# Editing a minibinder against a bacterial YbhB/YbcL family protein

The target is a bacterial YbhB/YbcL family Raf kinase inhibitor-like protein.

Target sequence: MRLSPAKTLRITTAAFASHGAIPRRHAQEGENLSPELSWSGLPESTKQLALIVYDPDAPGTDPFVHWVAYGISPDATGLAEGETAPVEGLNSADAIGYAGPKPPPGHGPHHYFFWLFALDTALDLPSGLSREELGKAIDGHIIEQERLIGTFETPKG

Starting binder: MKLEEYVKEIAQYALELAAAKGMEITEEQLEEVYSKMLEWAKEGKSQFEVISFGDRIIIEWFKQQ

Computed backbone of the complex, before any changes:
């Protein structure tokens, strides 16, 4: 295993407990608002942040991407509920910005990963990037990354 | 760092998920997760794709318990 400095990056939310249920307010069936997010422990060399929200439980070979957010200042300590990120890309619903959970009824809980990346450079990227395009752009620049996990379930009708 | 060592490092995300779900992972299961993630890494999949594949494997196993 690689030896490195202790990981310092942390991401939290007031909206739900770690691995706990995401309130309906943040789902497409509710208000479809992004949850409040807070982070701390950025490595000192951090020049920018990116955030990707995804559901690996989605049917098919690719995870469903709920939010592609980037261009975030290293001075920021989070994003408020419903706050638009400085630059946003395409989600898997073919729209720019946040799309809340909408798992199929009766499938049980799906997992939603809020994946925060601390970057060693400030990238000047256009809006509308796919998760893949953002991933390619930030690859090689990631200093540290950390995940916050929530669940959401649509009961059988 | 060699690809195998890199994939072992990022496979820790799958272990963290399993632990958070209270899952008991056998040595054979851990090797299976690692091997599958390594296969995708060798195919040129991005770090995101490889890690998310590991997450999916763990979640599918959790649903089977």
């Amino acid at each position: 295993m690689r030896l490195s400095p202790a990981k310092t990056l942390r991401i939290t939310t007031a909206a739900f407990a770690s691995h706990g249920a995401i309130p309906r307010r943040h789902a497409q069936e509710g208000e479809n608002l992004s949850p409040e997010l807070s982070w701390s422990g950025l490595p000192e060399s951090t020049k920018q942040l990116a955030l990707i929200v995804y559901d690996p439980d989605a049917p098919g070979t690719d995870p469903f991407v709920h939010w592609v957010a980037y261009g975030i200042s290293p001075d920021a300590t989070g994003l408020a509920e419903g706050e638009t990120a400085p630059v946003e890309g395409l989600n898997s619903a073919d729209a720019i910005g946040y799309a809340g959970p909408k798992p199929p009824p009766g499938h049980g809980p799906h997992h939603y990963f809020f994946w925060l990346f601390a970057l060693d450079t400030a990238l000047d990227l256009p809006s509308g990037l796919s998760r893949e395009e953002l991933g390619k752009a930030i690859d090689g620049h990631i200093i540290e990354q950390e995940r916050l996990i929530g669940t959401f379930e649509t009961p059988k009708g | 760092m060699k690809l195998e060592e890199y994939v072992k490092e990022i496979a820790q995300y799958a272990l963290e998920l399993a632990a958070a779900k209270g899952m008991e992972i056998t040595e054979e299961q851990l090797e299976e997760v690692y091997s599958k993630m390594l296969e995708w890494a060798k195919e040129g999949k991005s770090q995101f794709e490889v890690i998310s594949f590991g997450d999916r494997i763990i979640i599918e196993w959790f649903k089977q318990q």

All structures and binding effects here are computed; none were measured.

## R56L and I59K

The starting binder is the first template, meaning the best design so far. On its helix 3, R56 hydrogen-bonds to the target's G60 backbone, and I59 rests against target P56, D57 and H111. With R56L and I59K in place, the binder is predicted to fall far short of the template. No reliable bound pose emerges. Leucine cannot make that side-chain hydrogen bond, and lysine probably suits isoleucine's packing site poorly.

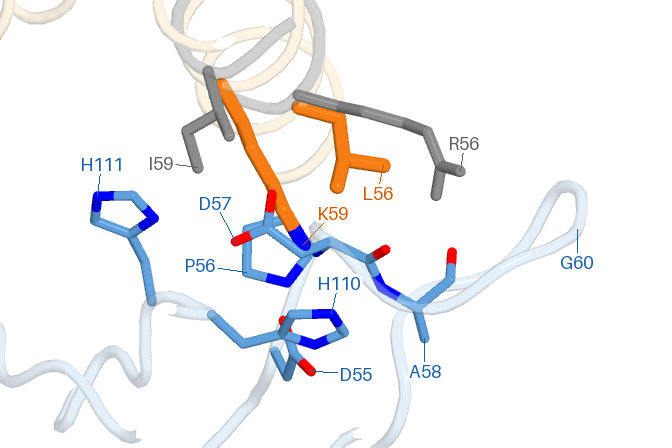
R56L and I59K overlaid on the template's pose near target P56, G60 and H111, with old side chains gray, new ones orange and target residues blue. Each close-up shows one of several predicted models, with close polar atoms joined by dashes; the discussion ignores those that don't recur across predictions.

## F48E and I51F

On helix 3, F48 touches target I52, Y54, W115 and R131, while I51 also leans on W115. With F48E and I51F, predicted engagement of the target is worse than the template's. E48 forms a salt bridge with target R131 and F51 reaches target Q145 and R147, but binder Y13 and Q47 lose their hydrogen bonds to Q145. Charge in a greasy patch, crowding by the new ring, or both may be responsible.

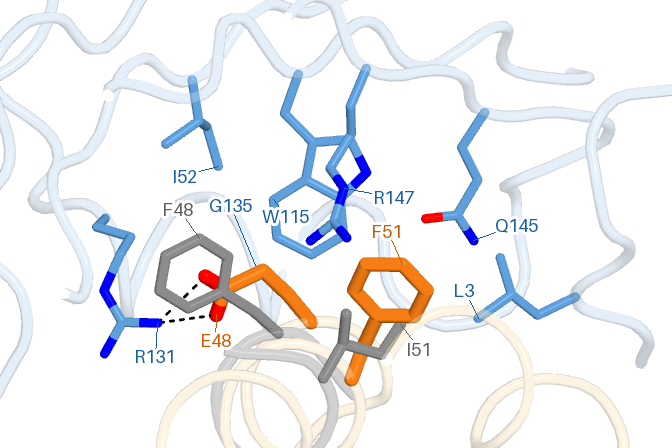
F48E and I51F near target W115, R131, Q145 and R147.

## A20Y and I59R

A20, on helix 1, touches target H19, and I59 sits against the target's P56 loop. The model estimates that A20Y with I59R greatly diminishes binding. The mutant cannot be placed with confidence, perhaps because these much larger side chains lack room.

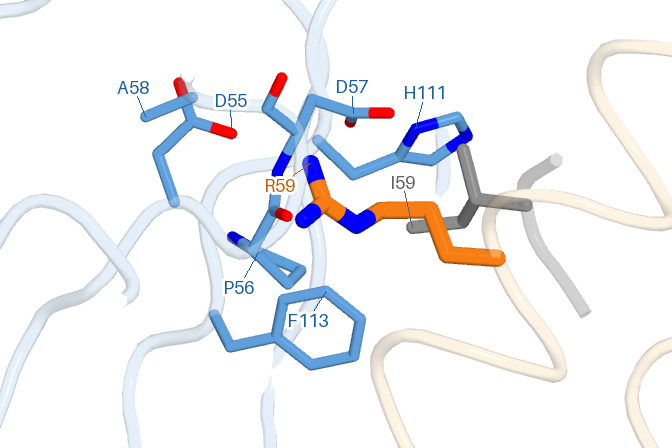
I59R overlaid on the template's pose near target P56, D57 and H111.

## L17T and I59E

L17, on helix 1, contacts target F113, and I59's neighbours include target D57. From what the model says, L17T with I59E likely weakens binding. The pose is uncertain, but threonine offers less nonpolar surface, and glutamate could be repelled by D57.

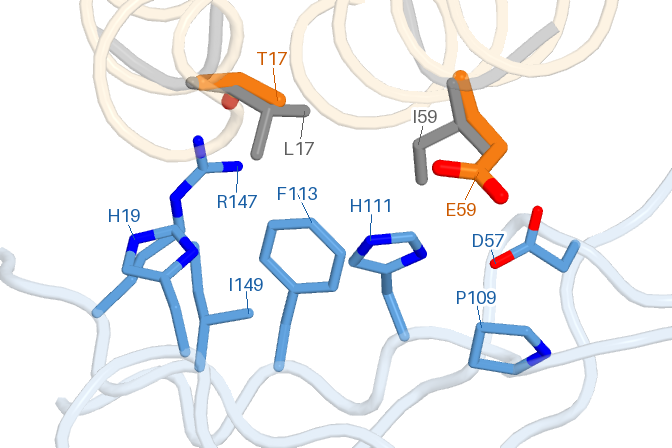
L17T and I59E overlaid on the template's pose near target D57, H111 and F113.

## E9T and R56K

E9, on helix 1, has no lasting target contact, while R56 bonds to the target's G60 backbone. For the E9T and R56K mutant, predicted affinity stays about level, and the template stands. T9 remains off the interface and K56 keeps the bond, suggesting that another donor can replace arginine.

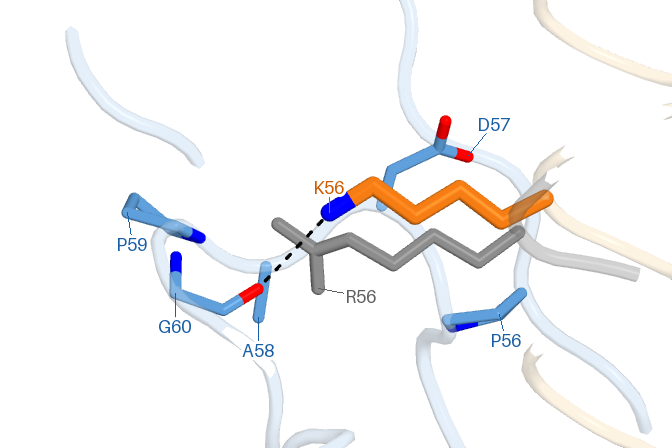
R56K beside the target loop from P56 to G60.

## E9Q and I59Q

This mutant again changes noncontacting E9, along with I59, which touches target P56, D57 and H111. With E9Q and I59Q, the binder is expected to bind less tightly. There is no dependable pose. Every mutant with a polar residue at 59 has now lost ground, which suggests a nonpolar preference, although each carries a second edit.

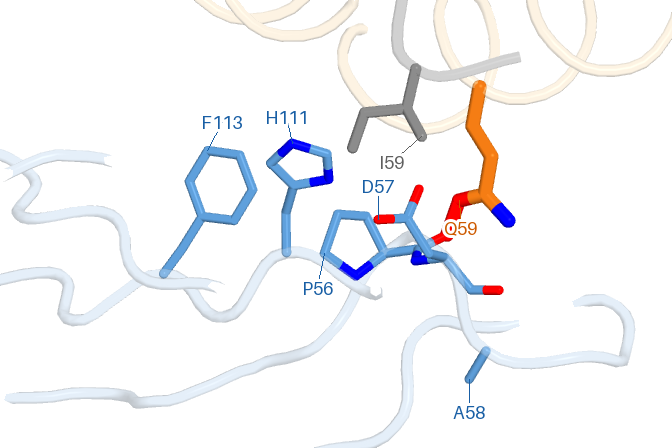
I59Q near target P56, D57 and H111.

## S46P and F48I

S46, in the loop before helix 3, only grazes target R131, and F48 lies against target I52, Y54, W115 and R131. With S46P and F48I in place, the modelled binder appears to far outbind the template, and becomes the new one. P46 meets target K136 and D139, while I48 keeps W115 and trades its other partners for target F117 and I138. Proline may stiffen the start of the helix, and branched isoleucine may fit this hydrophobic patch better, but their contributions cannot be separated.

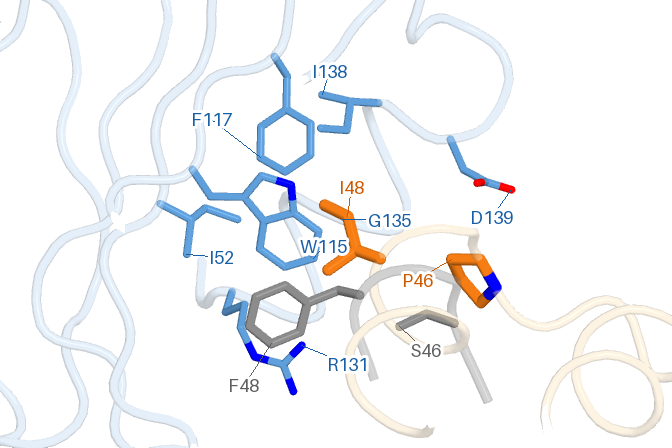
S46P and F48I near target W115, F117, I138 and D139.

## E49D and K63L

On helix 3, E49 pairs with target R131 but lies near the like-charged target E132. K63 has no stable partner in this template. With E49D and K63L, the target is predicted to be engaged about as well as before, and neither edit is kept. D49 retains the salt bridge without approaching E132, and L63 makes no steady contact. Either acid seems adequate at 49.

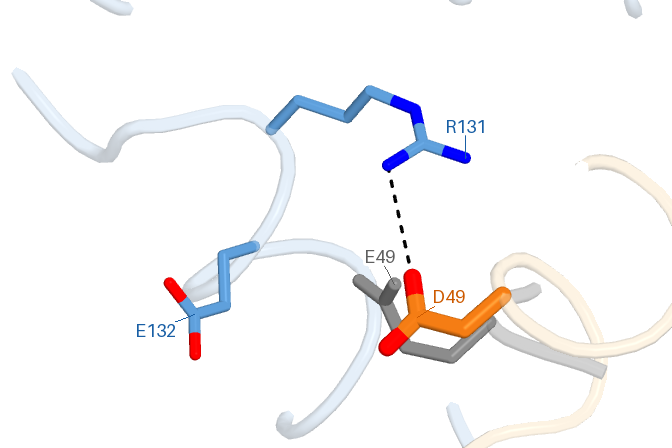
E49D beside target R131 and E132.

## A20G and I51E

The backbone of A20 now hydrogen-bonds to target H111, and I51 rests on target W115. The model estimates that A20G with I51E sharply reduces binding. G20 loses that bond and merely brushes target H19. E51 still touches W115 and bonds to target Q145, which binder Q47 releases. Glycine may loosen helix 1, and partly burying a carboxylate is probably costly.

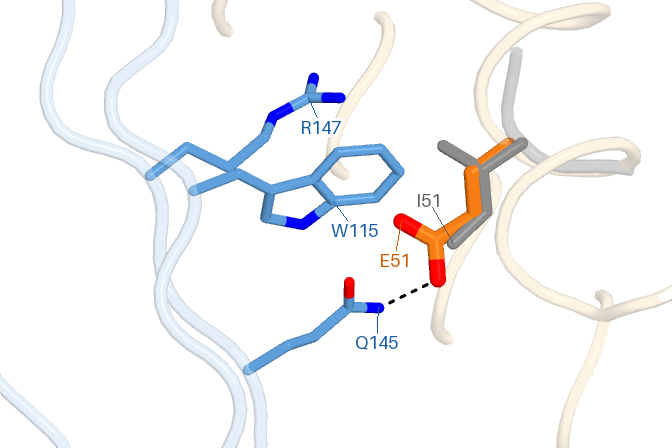
I51E near target W115, Q145 and R147.

## A20G and K21R

A20 holds target H111 through its backbone, and its neighbour K21 pairs with target D57. According to the model, A20G with K21R likely weakens binding a great deal. R21 keeps the salt bridge and adds a bond to H111, whereas G20 only skims target H19 and H111. Two large losses now share A20G, making flexible glycine the main suspect, though it is never tested alone.

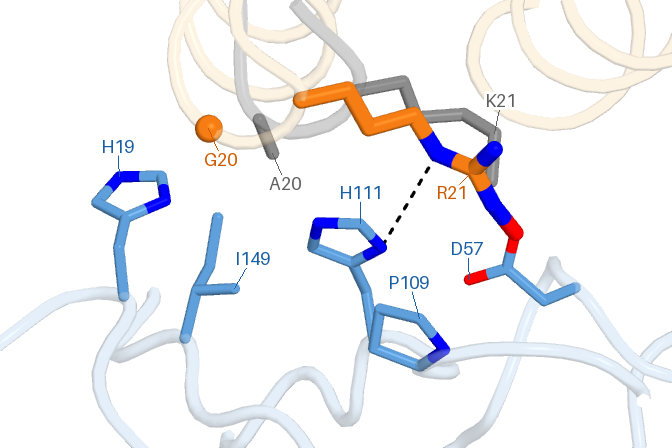
A20G and K21R near target H19, D57 and H111.

## K8V and R56H

K8, on helix 1, has no steady partner, and R56 in this template bonds to the target's T61 backbone. For the K8V and R56H mutant, computed affinity holds roughly level, so the template stays. V8 is likewise unengaged, and H56 bonds to the backbone of target P56 instead. This loop seems to accommodate donors of different lengths.

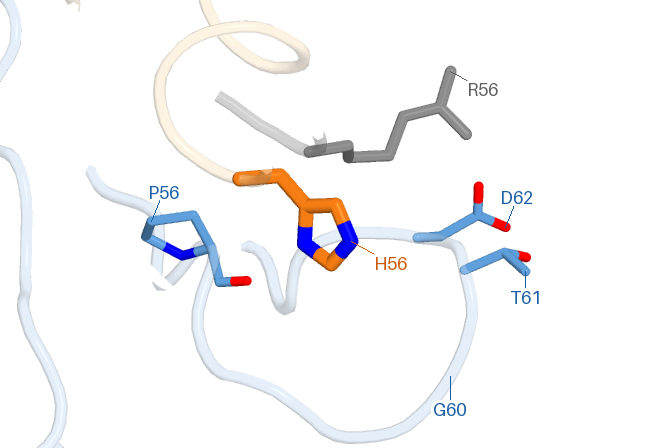
R56H near target P56, G60 and T61.

## P46N and I51L

P46 lies against target K136 and D139, and I51 against target W115. With P46N and I51L, the binder is expected to bind much less tightly. N46 keeps only D139, L51 still touches W115, and binder Q47 loses its bond to target Q145. Losing proline's rigidity or isoleucine's shape may shift the start of helix 3.

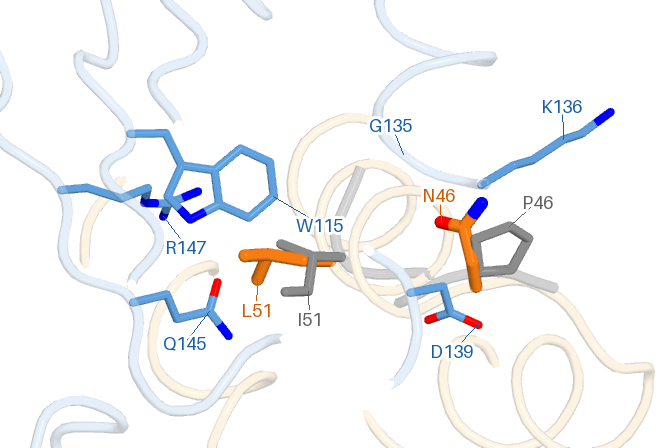
P46N and I51L near target W115, K136, D139 and Q145.

## L17A and V33L

L17 touches target F113, while V33, on helix 2, has no regular target contact. With L17A and V33L in place, the binder is predicted to outbind the template, and both edits carry forward. A17 still reaches F113, and L33 stays off the interface. Binder Y13, D55 and R56 gain contacts with target K7, P56 and A58, respectively, though Y13 stops packing against target R147. The contacts give no clear explanation; the helices may settle differently.

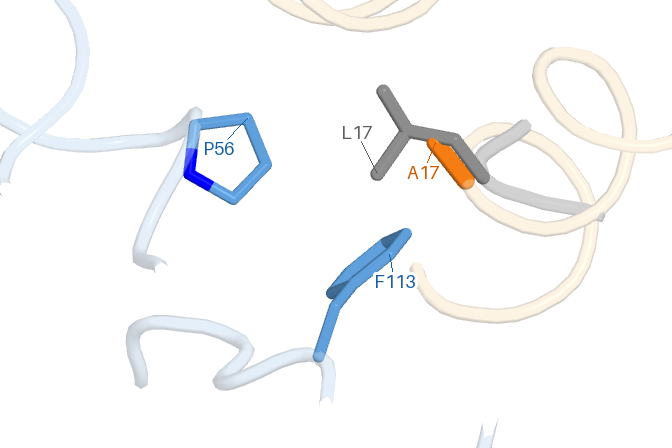
L17A near target P56 and F113.

## Y13T and Q47N

Y13, on helix 1, hydrogen-bonds to target K7, the Q145 backbone and, through its own backbone, R147. Q47, on helix 3, bonds to target D139 and Q145. With Y13T and Q47N, modelled engagement of the target is worse than the template's. N47 preserves both bonds, but T13 holds only R147. The loss of tyrosine's reach is therefore the likelier cause.

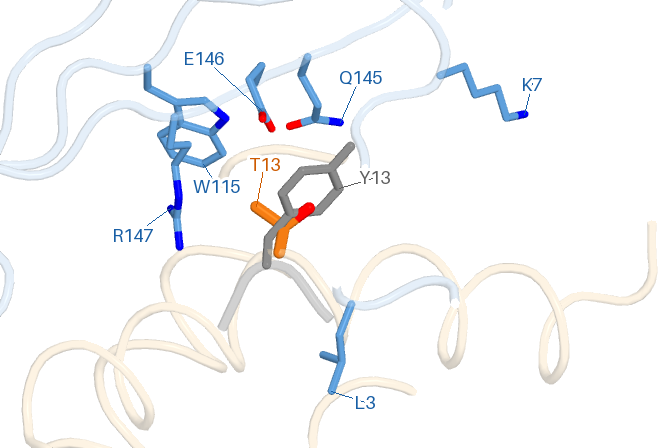
Y13T near target K7, Q145 and R147.

## P46R and Q47M

P46 nestles against target K136 and D139, and Q47 bonds to target D139 and Q145. The model estimates that P46R with Q47M cuts binding severely. It finds no trustworthy pose. Arginine could be repelled by K136, and methionine lacks glutamine's hydrogen-bonding amide.

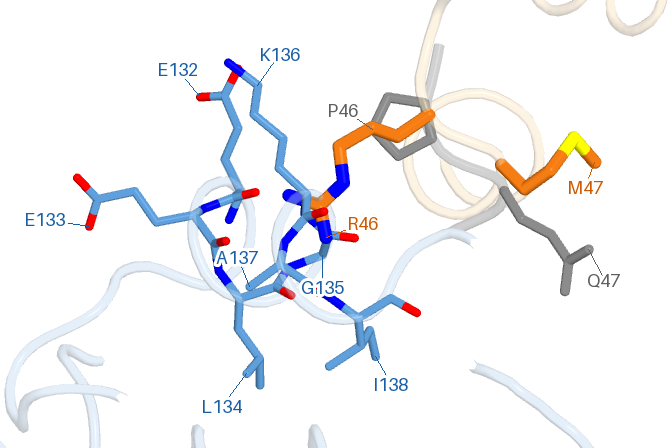
P46R and Q47M overlaid on the template's pose near target G135, K136 and I138.

## A17L and D55E

A17 touches target F113. Binder D55, on helix 3, bonds to target Y54, touches P56 and forms a salt bridge with R147. From what the model says, A17L with D55E likely enhances binding, making this mutant the template. The restored L17 spans target P56 and F113, and E55 keeps aspartate's contacts while also packing against Y54. Binder S52 switches from packing against Y54 to hydrogen-bonding with it. The longer side chains may fill this region better, but neither earns the credit alone.

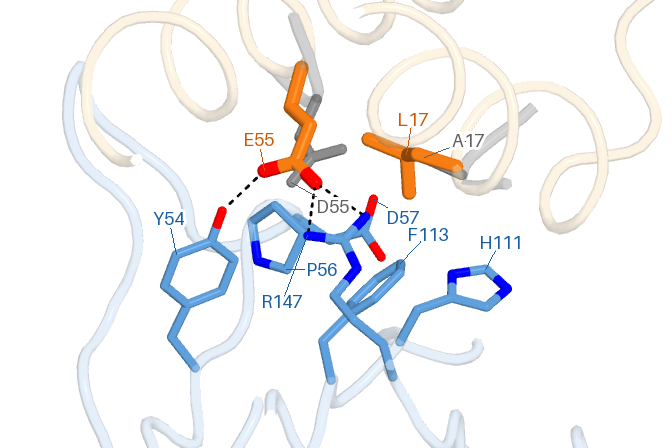
A17L and D55E near target Y54, P56, F113 and R147.

## K2S and I59V

K2, in the binder's opening loop, has no steady partner, and I59 now rests only on target P56. For the K2S and I59V mutant, predicted affinity is about unchanged, and the template is retained. S2 stays unengaged, V59 just grazes target P56 and D57, and binder L17 picks up target H111. A smaller side chain seems tolerable at 59 when it remains nonpolar.

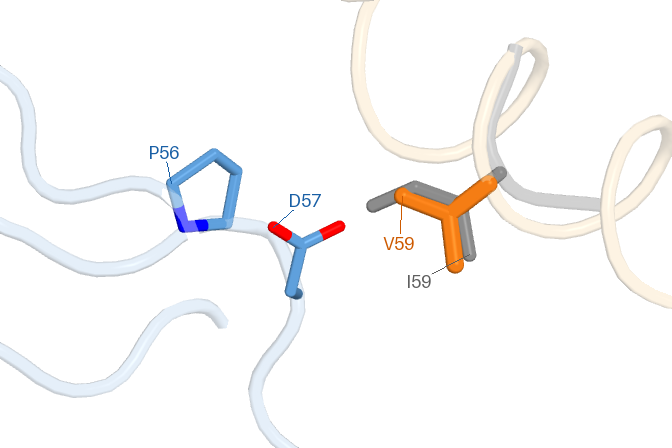
I59V beside target P56 and D57.

## What this target wants from a binder

The best design overall carries V33L, S46P, F48I and D55E, and is predicted to bind far better than the starting binder.

Final sequence: MKLEEYVKEIAQYALELAAAKGMEITEEQLEELYSKMLEWAKEGKPQIEVISFGERIIIEWFKQQ

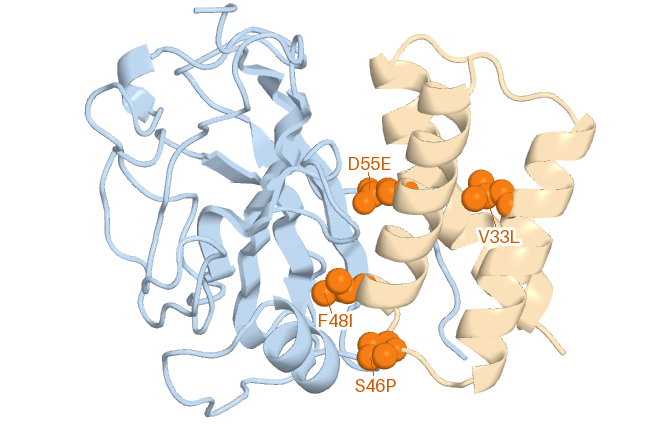
The final complex, with the target pale blue, the binder pale orange and side chains that differ from the start as orange spheres.

The predictions favor a nonpolar anchor around the start of helix 3: P46 against target K136 and D139, I48 against target W115, F117 and I138, and I51 on W115. Around it they favor an amide at 47 for target Q145, an acid at 49 for target R131, and glutamate at 55 between target Y54 and R147. Position 56 appears to accept several hydrogen-bond donors, while 59 suits isoleucine or valine.

On helix 1, the predictions favor Y13 reaching target K7 and Q145, leucine or alanine at 17 against target F113, A20 beside target H111, and K21 paired with target D57. They argue against glycine at 20, acids at 48 or 51, polar residues at 59 and replacing P46, with the caveat that each of these warnings comes from paired edits.